Mutating a minibinder against a bacterial YdhG-like protein

The target was a bacterial YdhG-like domain-containing protein, possibly just one domain of it: MKIDNPQVKQVFDRYPANIRKRLLRLRALIFEMAHAKGVGPLTETLKWGQPSYLTEQTKAGSTIRIDATSQPGQVAIYFICHTNLVARFRREFPDTLSYDGNRAILIDRLDEIDEPALAQCLAMALTYKVAPNS

The starting design was an 87-residue minibinder: PDIEAMNRAQRRVYILQLMGELRTKLGLFVRLVNARQNPEPAMARVLELLDVIDENEDVLSKKEFALFQKYAETQVKYYAKFKAQQQ

The two are predicted to dock like this:
């Protein structure tokens, strides 16, 4: 899927190749889950210099950000800490995903992306404001 | 604290408190970047604060929002400087 925002594309182009490949897959999964959950078109932009995905039209979800971390080969998915989404993810997937505090899912260099678990977490974030128990 | 349980006035008080913390933690982040010391704990907190305040910008005045945008621009600038130091 094409990156239409040139500032976001520039950020993606500057990642090392292995990191870019992993972040593009996370990006694709975010768009796939937004489509599957019918939360409308996503706004793709930069927040704090990081690729960010917002449900601006429907207002159905909470903002998702992705980036590389300072740890070699590691990528992260960031969530708004006061949503407590990461705490809910940790309860649902205590052993299959890695986390940083109440703000991130971490995917280490050697870890494969666990797409079924991540898809569920992304769906929870993308429907955060319209789900019965947010 | 549970922001979703707050009324608008309570949210405004809380978000203004976070703006104060943002100013402090951003200053620390900038100093650590300039000193070439590990800025990551300060950076992590700055990013958390930016996210929460941004999602609750409706409680900020126009002047307060402009100040928030200045803080965010400073963070972006020094994040870029930090990344350049790692190359």

All structures and binding effects here were computed, and none was measured.

The binder's second helix lay across the target, with D51 and D54 forming salt bridges to target R65 and K47. Binder L47, L50, F68, A72 and V76 gathered around target W48, while E48, V52 and E55 rested on target C81, H82 and I80. Farther out, binder E4, E40 and Y79 hydrogen-bonded to target Y128, S70 and D67. Each variant was built on the working design, the best so far, and compared with it.

Variant 1. With I to A at position 3, E to K at position 40 and L to T at position 50, predicted affinity fell sharply. No reliable pose emerged. These residues had touched target H82, S70 and W48, so smaller hydrophobic surfaces or the reversed charge could have been responsible.

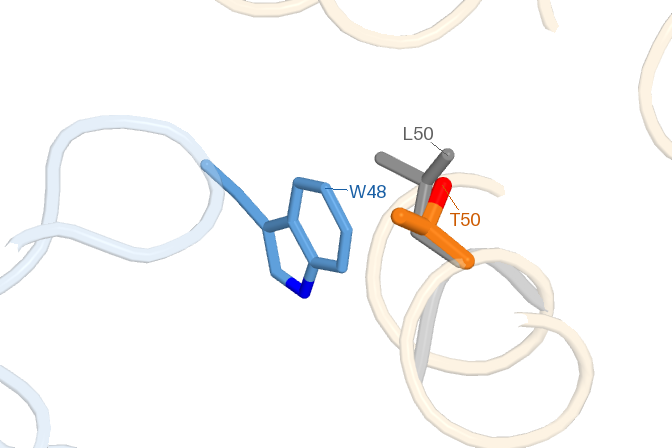
L to T at position 50 beside target W48, overlaid on the earlier pose, with the old side chain gray, the new one orange and the target blue. Each close-up shows one of several predicted models, with close polar atoms joined by dashes; a bond that most other predictions lack is treated as absent in the text.

Variant 2. E to K at position 40 and E to R at position 55 yielded a much looser predicted binder. Its placement was uncertain. Two acids, one bonded to target S70 and one resting on target I80, had become long bases, perhaps a poor match for a site already bearing lysine and arginine.

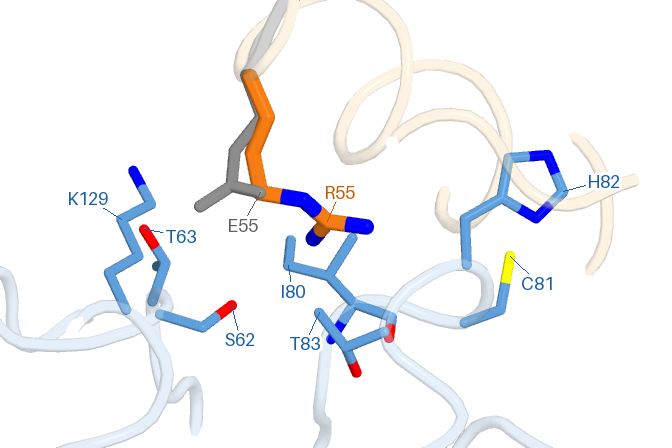
E to R at position 55, overlaid on the earlier pose near target I80, H82 and K129.

Variant 3. When introduced together, E to R at position 48 and L to M at position 50 severely impaired predicted binding. The model could not settle on a pose. Binder E48 had lain against target C81 and R103, where another arginine might be repelled, though methionine also altered a contact with target W48.

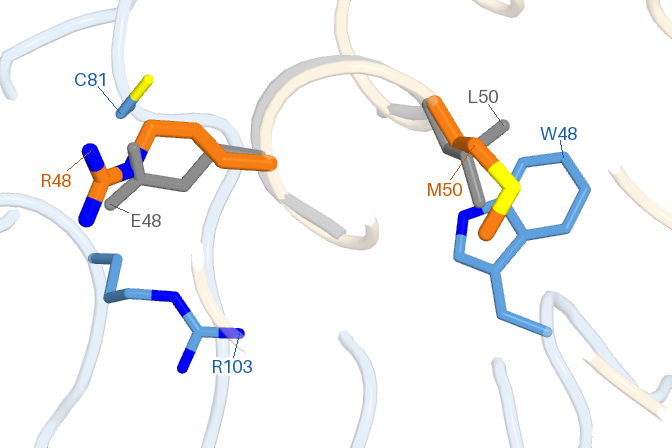
E to R at position 48 and L to M at position 50, with target W48, C81 and R103.

Variant 4. Next came E to D at positions 40 and 55, and the result was a tighter predicted binder. Binder D40 kept the hydrogen bond to target S70, and D55 still rested on target I80. The shorter acids may have been easier to hold in place, but the contacts showed no clear cause. This became the working design.

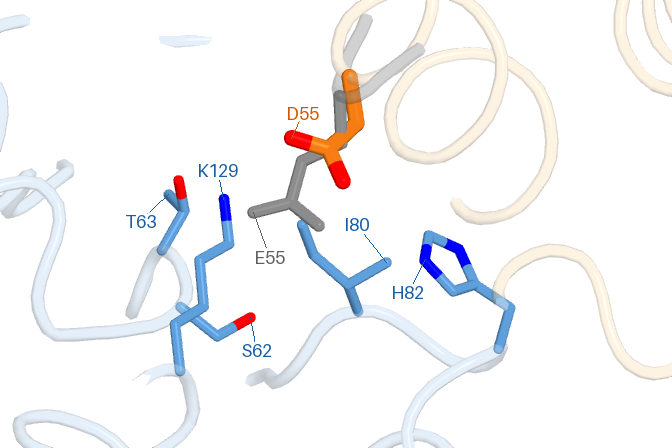
E to D at position 55, near target I80, H82 and K129.

Variant 5. The outcome of V to T at position 52, D to L at position 54 and Q to N at position 75 was a large loss of predicted binding. No dependable pose was found. Binder V52 had touched target H82, and Q75 target W48. Leucine could not replace D54's salt bridge to target K47, making it a plausible culprit.

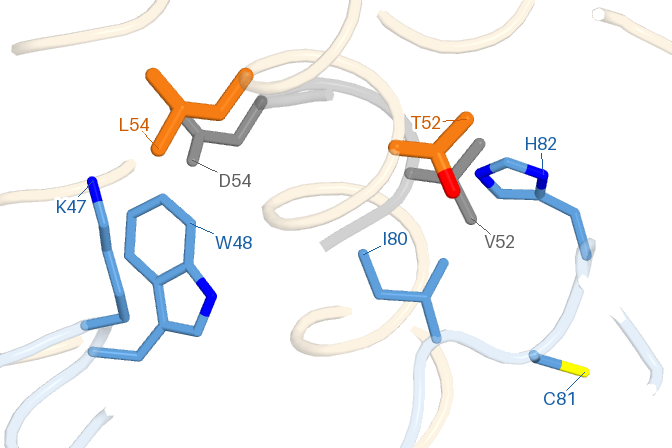
D to L at position 54 and V to T at position 52, with target K47, W48 and H82.

Variant 6. V to M at position 52 with D to E at position 55 gave what was likely a poorer binder in the model. Both longer side chains lost their steady contacts, with target H82 and I80 respectively, suggesting an awkward fit. The binder shifted, gaining bonds to target Q71 and the S70 backbone but giving up those to Y128 and D67.

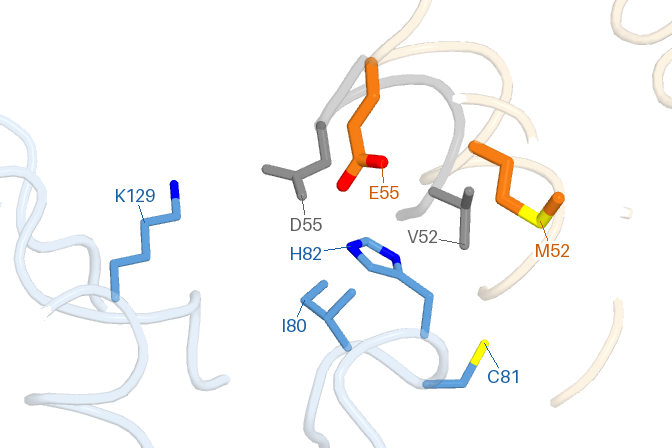
D to E at position 55 and V to M at position 52, near target I80 and H82.

Variant 7. With D to E at position 55, E to K at position 57 and A to K at position 66, predicted affinity fell. Binder E55 only grazed target I80, and binder E4 let go of target Y128. Positions 57 and 66 made no lasting contact before or after. The result again hinted that aspartate suited position 55, although the added positive charge could also have mattered.

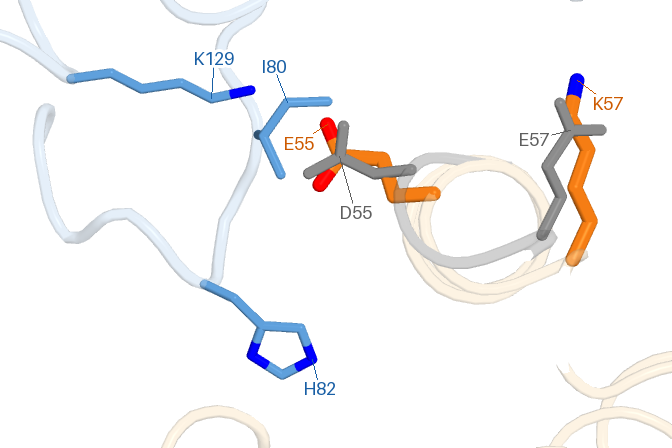
D to E at position 55 and E to K at position 57, with target I80, H82 and K129.

Variant 8. A to Y at position 44, E to Y at position 48 and F to M at position 68 yielded a far looser predicted binder. Binder Y44 lay against target R103, but Y48 kept only target C81, losing the salt bridge E48 had made with R103. Binder M68 scarcely reached target W48, and positions 52 and 55 lost their packing, perhaps displaced by the bulky tyrosines.

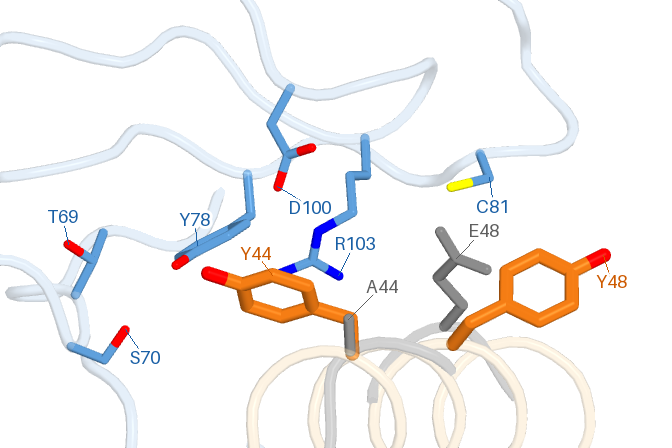
E to Y at position 48 and A to Y at position 44, near target C81 and R103.

Variant 9. Once introduced, I to L at position 3, V to L at position 52 and F to S at position 68 impaired predicted binding. Binder L52 still touched target H82, but L3 did not, and binder E4 left target Y128. Serine lost the phenylalanine's contact with target W48, probably being too small and polar to cover the ring.

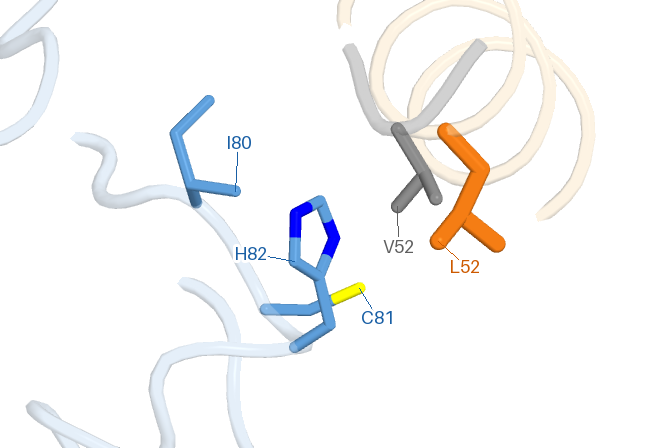
V to L at position 52, beside target I80, C81 and H82.

Variant 10. Here the mutations were E to K at position 48 and F to I at position 68, and the predicted binder was much looser. It had no convincing pose. Lysine put a positive charge where glutamate had paired with target R103, while isoleucine removed an aromatic neighbor of target W48. Either could have hurt.

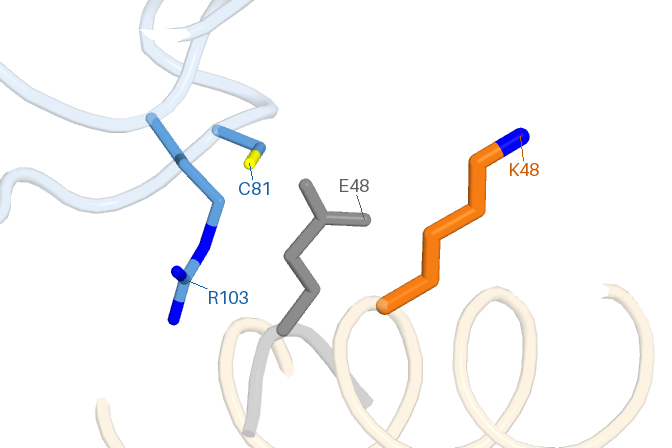
E to K at position 48, near target C81 and R103.

Variant 11. The outcome of E to A at position 4 and L to V at position 50 was a steep drop in predicted binding. Alanine lost both the hydrogen bond and the packing with target Y128. Binder V50 still touched target W48, but binder L47 no longer did. A new bond to the W48 backbone and a salt bridge to target D67 apparently could not compensate.

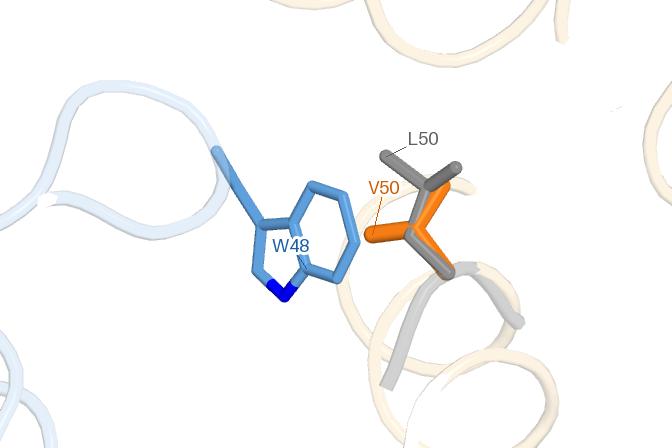
L to V at position 50, beside target W48.

Variant 12. L to F at position 47 with Y to R at position 79 made a likely better binder, by prediction. The larger phenylalanine kept the contact with target W48 and also reached target Q50. Arginine turned a hydrogen bond with target D67 into a salt bridge. Either could have outweighed binder F82 leaving target S70, and both were carried forward.

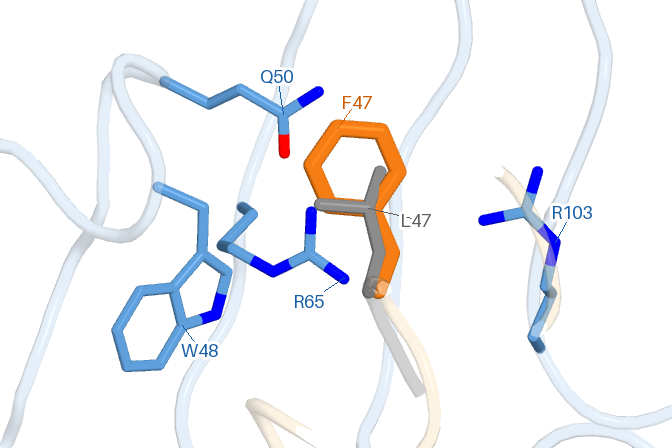
L to F at position 47, with target W48, Q50, R65 and R103.

Variant 13. With P to W at position 1 and D to Y at position 40, predicted affinity declined. Tryptophan, like the proline, found no steady partner. Binder Y40 hydrogen-bonded to target D100 instead of S70, and binder E4 stopped packing against target Y128. The extra aromatic bulk seemed to offer little in these loops.

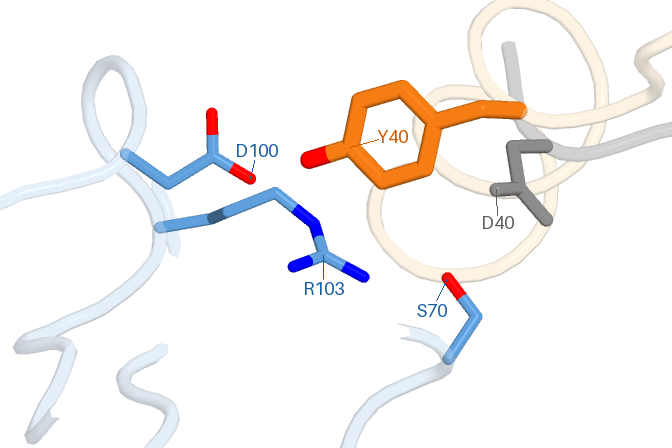
D to Y at position 40, near target S70, D100 and R103.

Variant 14. L to M at position 50 and D to S at position 54 yielded a much weaker predicted binder. Both still touched target W48, but the salt bridge to target K47 became a hydrogen bond, and binder F47 lost target Q50. Neutral serine was plausibly a weaker partner for lysine, though methionine may have shared the blame.

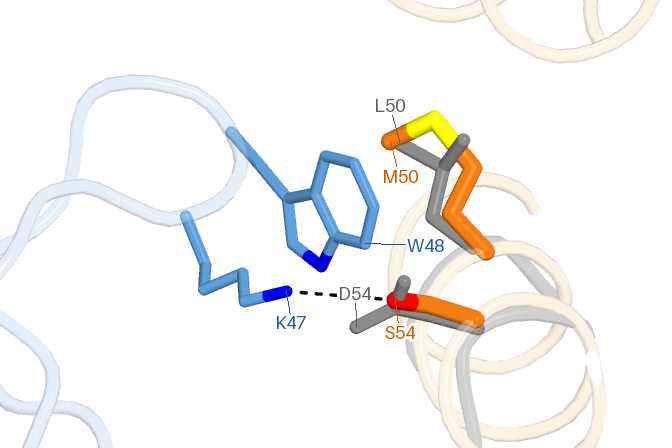
D to S at position 54 and L to M at position 50, with target K47 and W48.

Variant 15. When introduced, E to Q at position 48, V to T at position 52 and R to H at position 79 improved predicted binding. Binder Q48 kept target C81 but left R103, which binder A44 now touched. Binder T52 stayed on target H82, while H79 gave up the salt bridge and only brushed target D67 and Q50. Binder F82 regained target S70, but binder Y14 and D40 lost their hydrogen bonds. These exchanges did not clearly explain the gain. All three mutations joined the working design.

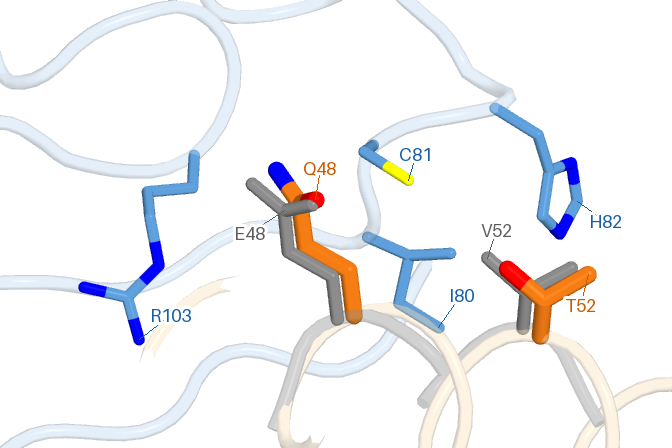
E to Q at position 48 and V to T at position 52, with target C81, H82 and R103.

Variant 16. The pair under test was E to Y at position 4 and D to S at position 54, and it gave a looser predicted binder. Tyrosine preserved both the bonding and the packing with target Y128. Serine kept target W48 but lost K47, the likelier cost, even though binder K83 gained a salt bridge to target D67.

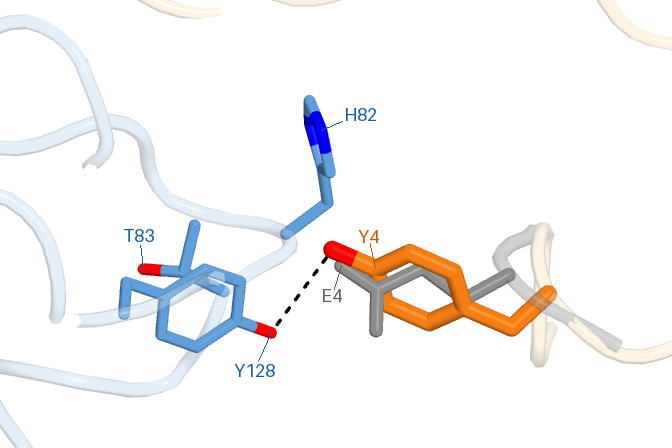
E to Y at position 4, near target H82, T83 and Y128.

Variant 17. The outcome of I to V at position 3, E to R at position 4 and V to D at position 76 was a major loss of predicted binding. No trustworthy pose remained. The original residues had touched target H82, Y128 and W48. Reversing the charge at position 4 or placing an acid against the tryptophan could each have been costly.

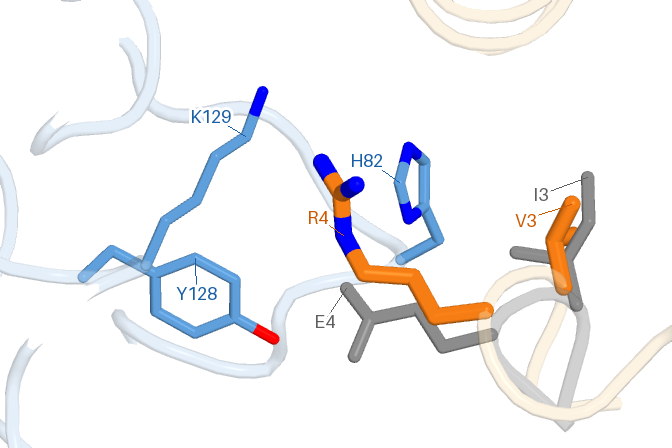
E to R at position 4 and I to V at position 3, overlaid on the earlier pose near target H82, Y128 and K129.

The best design overall was variant 15: PDIEAMNRAQRRVYILQLMGELRTKLGLFVRLVNARQNPDPAMARVFQLLDTIDDNEDVLSKKEFALFQKYAETQVKYHAKFKAQQQ

It carried D40, F47, Q48, T52, D55 and H79. Its interface was modelled with confidence, and it was predicted to bind far better than the starting design.

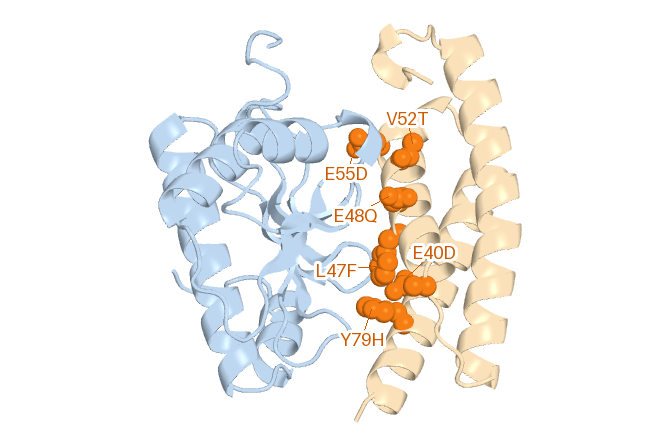
The final complex, with the target pale blue, the binder pale orange and side chains that differ from the start as orange spheres.

Because mutations always came in groups, what this target wants remains an inference. The predictions favored a hydrophobic cradle for target W48, built from binder F47, L50, F68, A72 and V76. Beside it, they favored acids at binder positions 51 and 54, paired with target R65 and K47. Around target C81 and H82, they favored binder I3, glutamine or glutamate at 48, a small branched residue at 52 and aspartate at 55, which ended up hydrogen-bonded to H82. Binder E4 held target Y128, while the salt bridge from position 79 appeared dispensable.

The predictions disfavored every variant that replaced binder L50, F68 or D54, or that put a positive charge at binder position 4, 40, 48 or 55.